An isoleucine on an exposed strand marks the middle of this site on probable pectate lyase 18 from Cryptomeria japonica. Loops and a short helix lie nearby. Every structure and binding outcome here comes from computation, and none has been measured.

Target sequence: MLLGHSDAYTEDVKMQVTVAFNHFGEGLVQRMPRCRHGYFHVVNNDYTHWEMYAIGGSANPTINSQGNRFLAPDYRFHKEVTKHQDSTEGNWRSVGDLILNGAFFTASGAKESSSYAKASSMAARPSSIVGSITASSGVLTCRKGSSC

Starting minibinder: QRPRSIDVSLGEDEDEDLARRLARVLEALGLPRAGWTFPDEDGRDLYRVEFEPRDGRVEATVRNALGRPLDISPARARRLVRQAAERILEDLR

Structure prediction before any mutation:
Amino acid sequence: MLLGHSDAYTEDVKMQVTVAFNHFGEGLVQRMPRCRHGYFHVVNNDYTHWEMYAIGGSANPTINSQGNRFLAPDYRFHKEVTKHQDSTEGNWRSVGDLILNGAFFTASGAKESSSYAKASSMAARPSSIVGSITASSGVLTCRKGSSC
Amino acid sequence: QRPRSIDVSLGEDEDEDLARRLARVLEALGLPRAGWTFPDEDGRDLYRVEFEPRDGRVEATVRNALGRPLDISPARARRLVRQAAERILEDLR
Repeated sequence: MLLGHSDAYTEDVKMQVTVAFNHFGEGLVQRMPRCRHGYFHVVNNDYTHWEMYAIGGSANPTINSQGNRFLAPDYRFHKEVTKHQDSTEGNWRSVGDLILNGAFFTASGAKESSSYAKASSMAARPSSIVGSITASSGVLTCRKGSSC
Repeated sequence: QRPRSIDVSLGEDEDEDLARRLARVLEALGLPRAGWTFPDEDGRDLYRVEFEPRDGRVEATVRNALGRPLDISPARARRLVRQAAERILEDLR
């Protein structure tokens, strides 16, 4: 999922996108989403076993991650939720995210979660409802060697 | 000089049961680590609480997810750890 035109297309600074209630399942590689410029609310998604990373960004996007479930892959070098590409410095925050299997969210920016907390029209729901909405429970069974 | 992470014990009082329950759930699900993220009051920092099951209970670590030195009182760190454990248990079952 690519959001924004290019790093040089600065008119995208006005872009406001909500990515919500998605199941990003096993076999997805990266860019769930990829953000450039603008304001992004990533809320109540279920990420399972990404192959490289989950949320990517360049060109100083504002990213507000809330109420997501991040189940990292087993591969020790791909635990990162976030990928800051091309030395981007945007404001990236995570609030009430469930991180599992060594997943980690790397925050960035000087501060001011308020500057991007208003970029989305959707209020975050608790991460506890993500599993029931996305029906992703089979992922845990597969990790124990069971057939999916 | 402030550390970049602190270890927080849940082995006292009512928290010991919480620590053992979380360890049982993580072990049963084959999850070597689980965590939760919290903002500070001003949104300048982001705290990451992470649990690792060991010896029938969890060990908890608190960090600043921006990689900054940790500026948090022991009492607040303990409250965040308790809250994180409760949230994770709720979300996992």

The binder's second strand pairs with the target's G96, D97 and I99, while its second helix reaches the target's L98, S127 and S128. All mutations are in the binder, and each candidate is built from, and compared with, the best design so far.

## Candidate 1: position 91

Introducing D to A at position 91 should make binding tighter. The helical aspartate hydrogen-bonds to the target's S127 and the backbone of S128, whereas alanine simply rests against S128. Those bonds may not repay the cost of drawing a charge out of water. The alanine is kept.

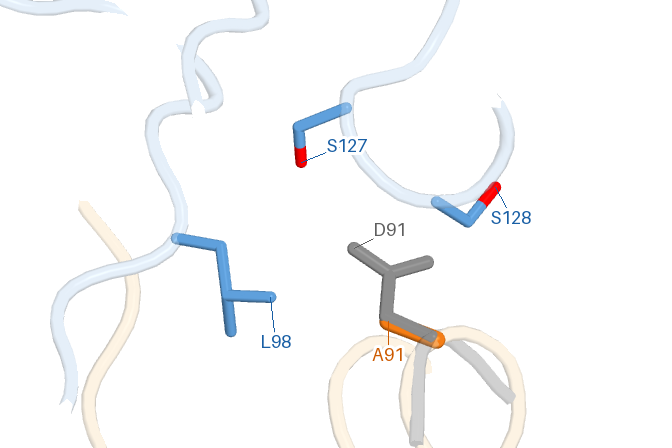
D to A at position 91 beside the target's L98, S127 and S128, with the old side chain gray, the new one orange and target residues blue. Only one of the repeated predictions is pictured each time, with dashes for its possible hydrogen bonds; the text goes by what most predictions agree on, which may be fewer bonds.

## Candidate 2: position 44

Following R to E at position 44, the binder is predicted to bind about as strongly as before. This loop residue trades contact with the target's K111 for a backbone hydrogen bond to the target's R93. Glutamate forms no salt bridge with either, and arginine stays.

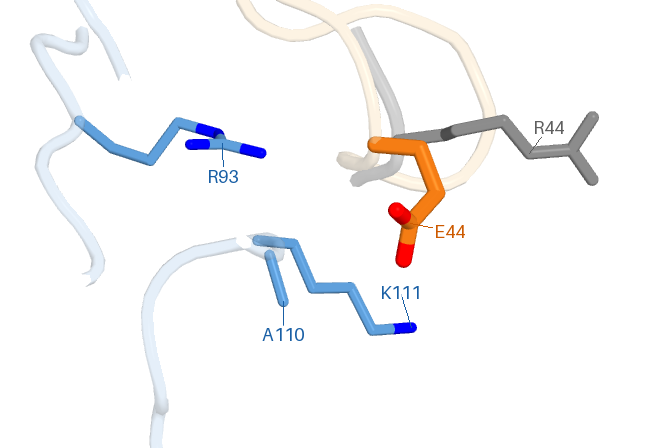
R to E at position 44, near the target's R93, A110 and K111.

## Candidate 3: positions 48 and 93

The variant with R to F at position 48 and R to Q at position 93 is expected to bind far more strongly. On the third strand, phenylalanine replaces arginine against the target's I99, plausibly a better hydrophobic match. The binder's residue 93 makes no lasting contact in either form, but the two effects are not separated. Both mutations carry forward.

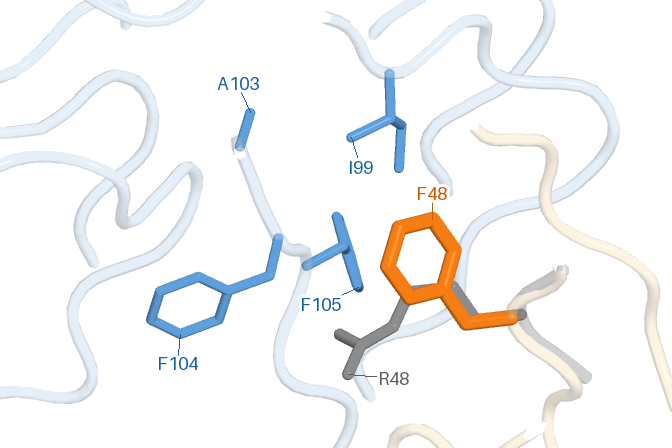
R to F at position 48, with the target's I99, A103, F104 and F105.

## Candidate 4: positions 38, 46, 65 and 90

With F to H at position 38, L to P at 46, A to L at 65 and E to R at 90, the binder should hold the target more tightly. Residue 46 gives up the target's S94, F105 and A107, and residues 38 and 90 lose glancing contacts. Residue 65 keeps its backbone hydrogen bond to the target's A107. The binder's D45 gains a salt bridge with the target's K111, although the binder's R68 brings a like charge close. No single mutation can be credited here, and all four are kept.

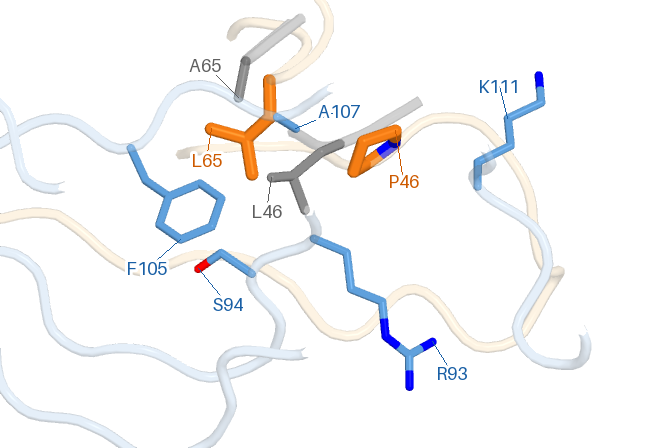
A to L at position 65 and L to P at 46, near the target's S94, F105, A107 and K111.

## Candidate 5: position 66

L to F at position 66 leaves predicted binding essentially unmoved. Leucine in this loop lies against the target's A107, S108 and K111, and the ring adds A110. However, the binder's L65 loses its backbone bond to A107, perhaps offsetting the extra contact. Leucine stays.

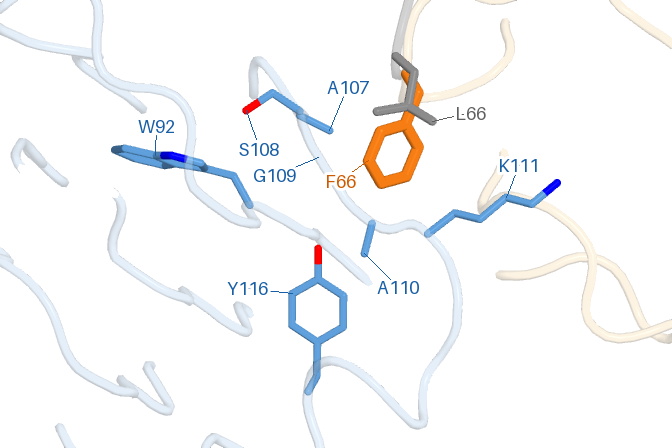
L to F at position 66, beside the target's A107, S108, A110 and K111.

## Candidate 6: position 37

T to I at position 37 brings a predicted loss of affinity. Isoleucine preserves the strand pairing and the contact with the target's S94 and I99. It lacks threonine's hydroxyl, which hydrogen-bonds to the target's S94 and the backbone of G96 and D97. Leaving these polar groups without that partner probably explains the loss, and threonine stays.

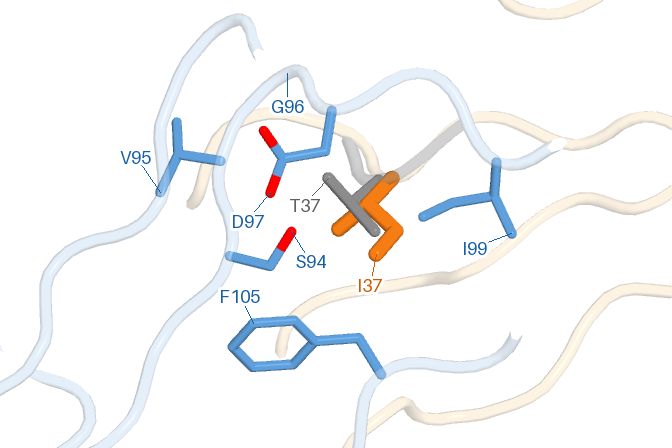
T to I at position 37, with the target's S94, G96, D97 and I99.

## Candidate 7: positions 31, 35, 39 and 91

Combining L to Q at position 31, G to M at 35, P to F at 39 and A to S at 91 should make binding much weaker. Beforehand, the binder's L31 touches the target's L100 and N101, G35 pairs with I99, P39 grazes V95 and G96, and A91 meets S128. The variant cannot be placed reliably on the target, so the cause is unresolved. None is kept.

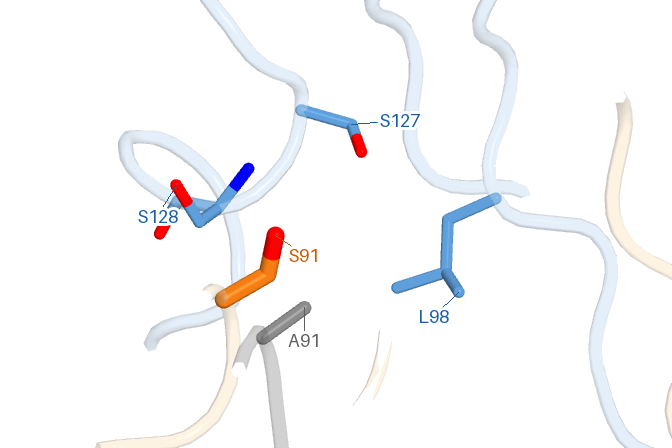
A to S at position 91, laid onto the earlier design's pose near the target's L98, S127 and S128.

## Candidate 8: positions 44, 65, 66 and 92

After R to V at position 44, L to Q at 65, L to Y at 66 and L to N at 92, modelled binding is far weaker. Valine meets the target's K111, and tyrosine hydrogen-bonds to its A110 backbone. Glutamine exchanges the backbone bond with the target's A107 for a bond to S94. Asparagine loses leucine's light contact with the target's L98 and L100. Making two hydrophobic positions polar may be the cost, and the set is dropped.

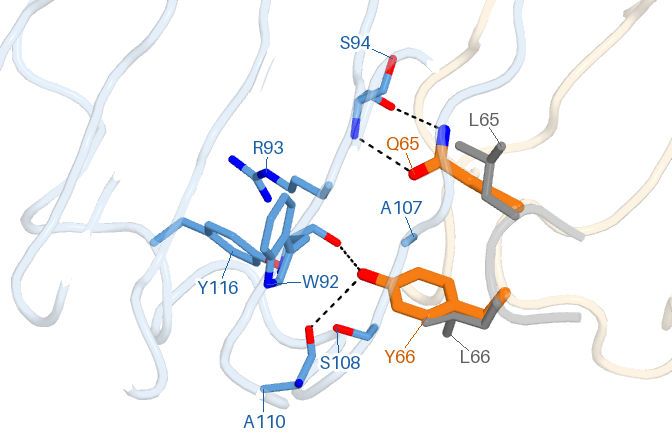
L to Y at position 66 and L to Q at 65, near the target's S94, A107, S108 and A110.

## Candidate 9: position 66

The variant with only L to Y at position 66 is expected to bind about as strongly. Tyrosine hydrogen-bonds to the target's Y116 and the backbone of W92 and A110, but the binder's D45 salt bridge and L65 backbone bond disappear. Tyrosine alone therefore does not account for candidate 8. Leucine stays.

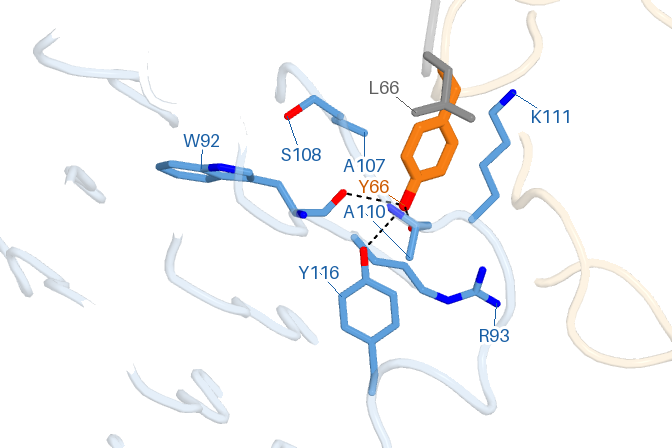
L to Y at position 66, with the target's W92, A110, K111 and Y116.

## Candidate 10: position 50

Once E to M at position 50 is made, the binder is predicted to bind more loosely. Glutamate on the third strand only brushes the target's G102 and A103, and methionine makes no persistent contact. So small a change does little to explain the result. Glutamate stays.

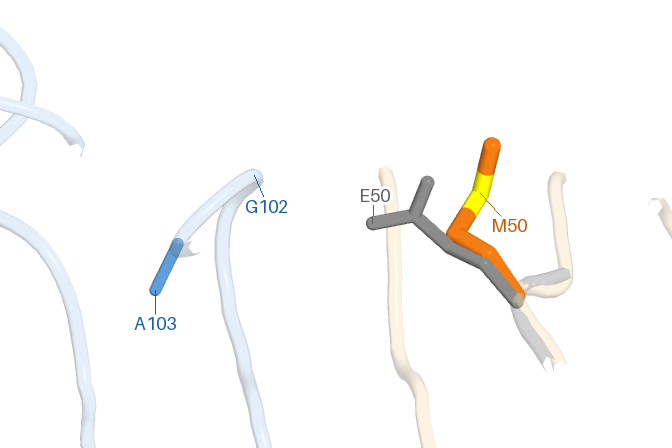
E to M at position 50, near the target's G102 and A103.

## Candidate 11: positions 33, 36, 45 and 50

Together, R to M at position 33, W to L at 36, D to M at 45 and E to P at 50 push predicted binding sharply downward. Residue 33 gains contact with the target's I99 and L100, and residue 36 still meets G96. The salt bridge to the target's K111 goes, as does the backbone bond to A107. Proline, lacking an amide hydrogen, may also disturb the third strand. All four are discarded.

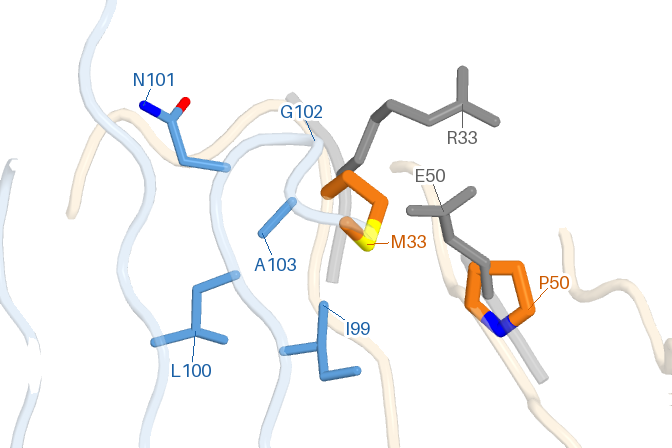
R to M at position 33 and E to P at 50, beside the target's I99, L100, G102 and A103.

## Candidate 12: position 92

L to R at position 92 gives a large predicted loss of affinity. Leucine in the second helix lightly touches the target's L98 and L100, whereas the arginine variant has no dependable placement. A charge probably suits this nonpolar patch poorly. Leucine stays.

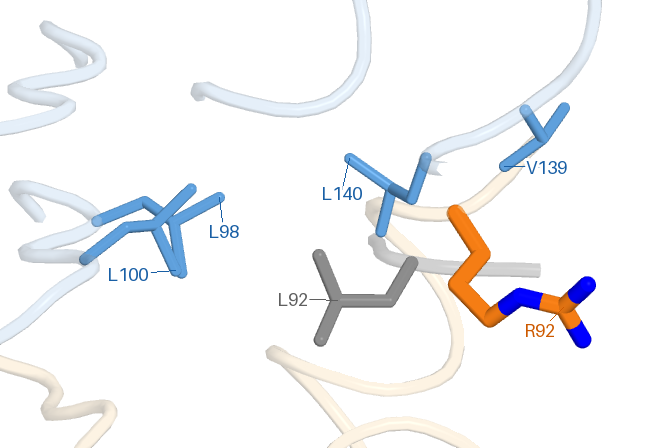
L to R at position 92, near the target's L98 and L100.

## Candidate 13: position 65

Introducing L to Y at position 65 should weaken binding. Tyrosine lies against the target's S94 and A107, but the backbone bond to A107 is lost. Candidates 5 and 9 lose that bond without apparent cost, so the ring's fit may also matter. Leucine stays.

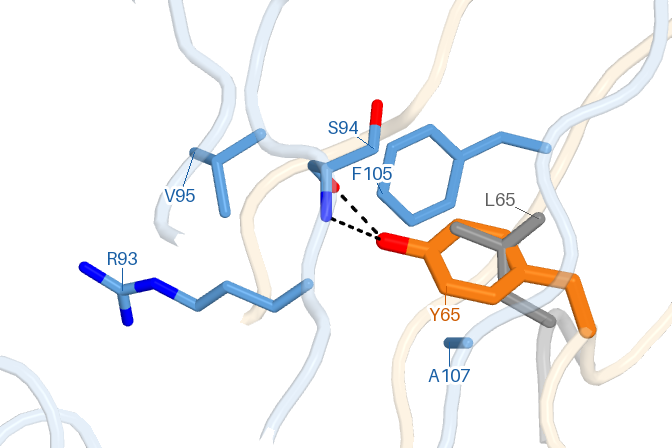
L to Y at position 65, with the target's S94, F105 and A107.

## Candidate 14: positions 34, 46, 48 and 92

Following A to V at position 34, P to A at 46, F to M at 48 and L to F at 92, the binder is expected to bind much more weakly. Valine meets the target's L100, alanine grazes S94, methionine retains I99, and phenylalanine covers L98 and L100. Meanwhile, the binder's I88 leaves the target's L98, and R33 leaves G102. Added bulk may displace these neighbors, though no mutation is isolated. The set is dropped.

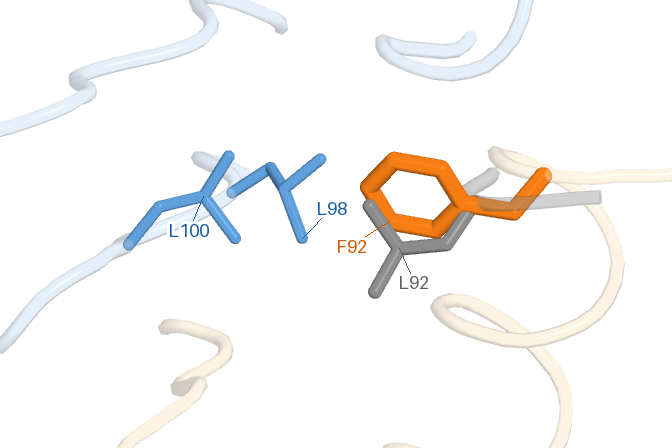
L to F at position 92, beside the target's L98 and L100.

## Candidate 15: positions 33 and 65

The variant with R to Y at position 33 and L to Y at 65 is predicted to bind far less strongly. The original residues form backbone bonds with the target's N101 and A107, respectively, but the variant's position is too uncertain to read contacts. Tyrosine at 65 alone costs less, suggesting that the mutation at 33 adds to the loss. Neither is kept.

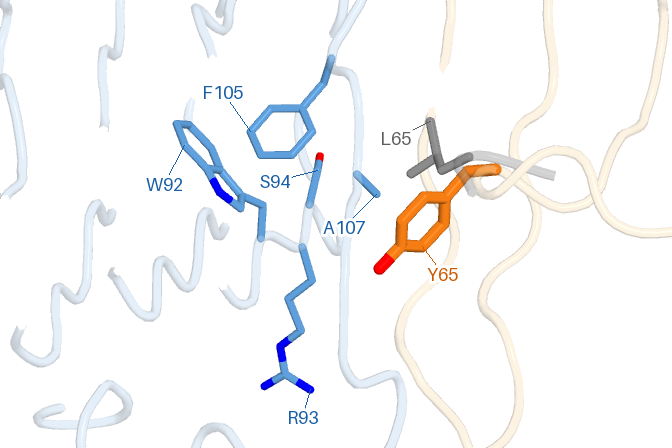
L to Y at position 65, near the target's S94, F105 and A107.

## Candidate 16: position 65

With L to A at position 65, the binder should hold the target much more loosely. The backbone bond to the target's A107 gives way to a faint touch. Alanine has the same backbone groups, so leucine's side chain may help position the loop. This reversal suggests that leucine contributes to candidate 4's gain, and it stays.

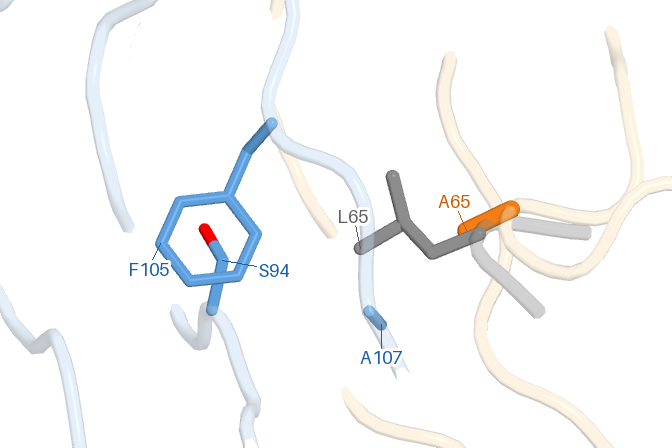
L to A at position 65, with the target's S94, F105 and A107.

## Candidate 17: positions 48, 65, 91 and 92

F to Y at position 48, L to Q at 65, A to G at 91 and L to V at 92 drive predicted binding steeply downward. Tyrosine retains the target's I99, and valine meets L100. Glutamine again bonds to the target's S94 instead of A107, while glycine only skims S128 and may loosen the helix. The blame cannot be apportioned, and none is kept.

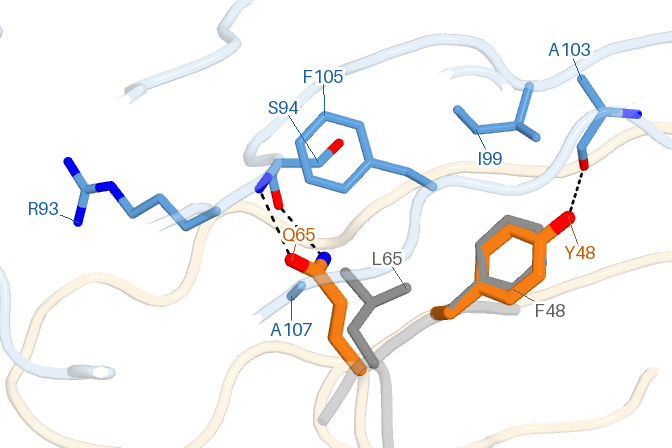
L to Q at position 65 and F to Y at 48, near the target's S94, I99, F105 and A107.

## What the predictions favor

The best design overall is candidate 4, which includes the mutations from candidates 1 and 3. It is predicted to bind far more strongly than the starting design.

Final sequence: QRPRSIDVSLGEDEDEDLARRLARVLEALGLPRAGWTHPDEDGRDPYFVEFEPRDGRVEATVRNLLGRPLDISPARARRLVRQAAERILRALQ

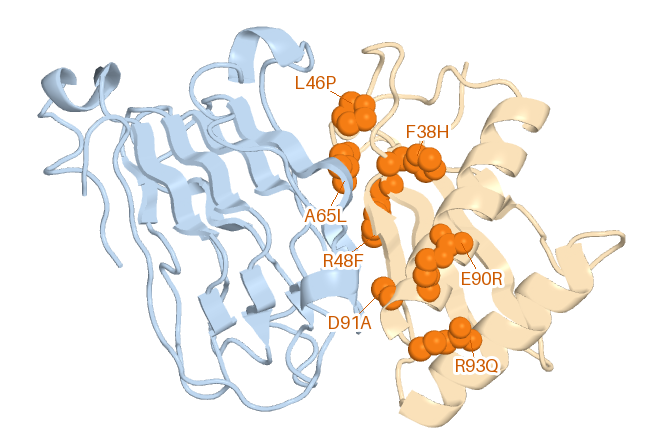
The final complex, with the target pale blue, the binder pale orange and side chains that differ from the start as orange spheres.

The predictions favor a binder whose backbone pairs with the target's G96, D97, I99 and N101, with threonine at position 37 supplying a hydroxyl beside the target's S94. Hydrophobic side chains surround this pairing: the binder's L31 by the target's L100, F48 by I99, and I88 and L92 by L98. Small, uncharged alanine at position 91 suits the target's S128. Along the target's A107 to K111 loop, leucine is preferred at position 65, while position 66 accepts leucine or an aromatic ring. The binder's D45 pairs with the target's K111, though that salt bridge may be replaceable.

The changes to avoid are removing the hydroxyl at position 37, placing aspartate at 91 or arginine at 92, and substituting alanine or tyrosine at 65 or methionine at 50. Extra contacts alone do not reliably improve predicted binding.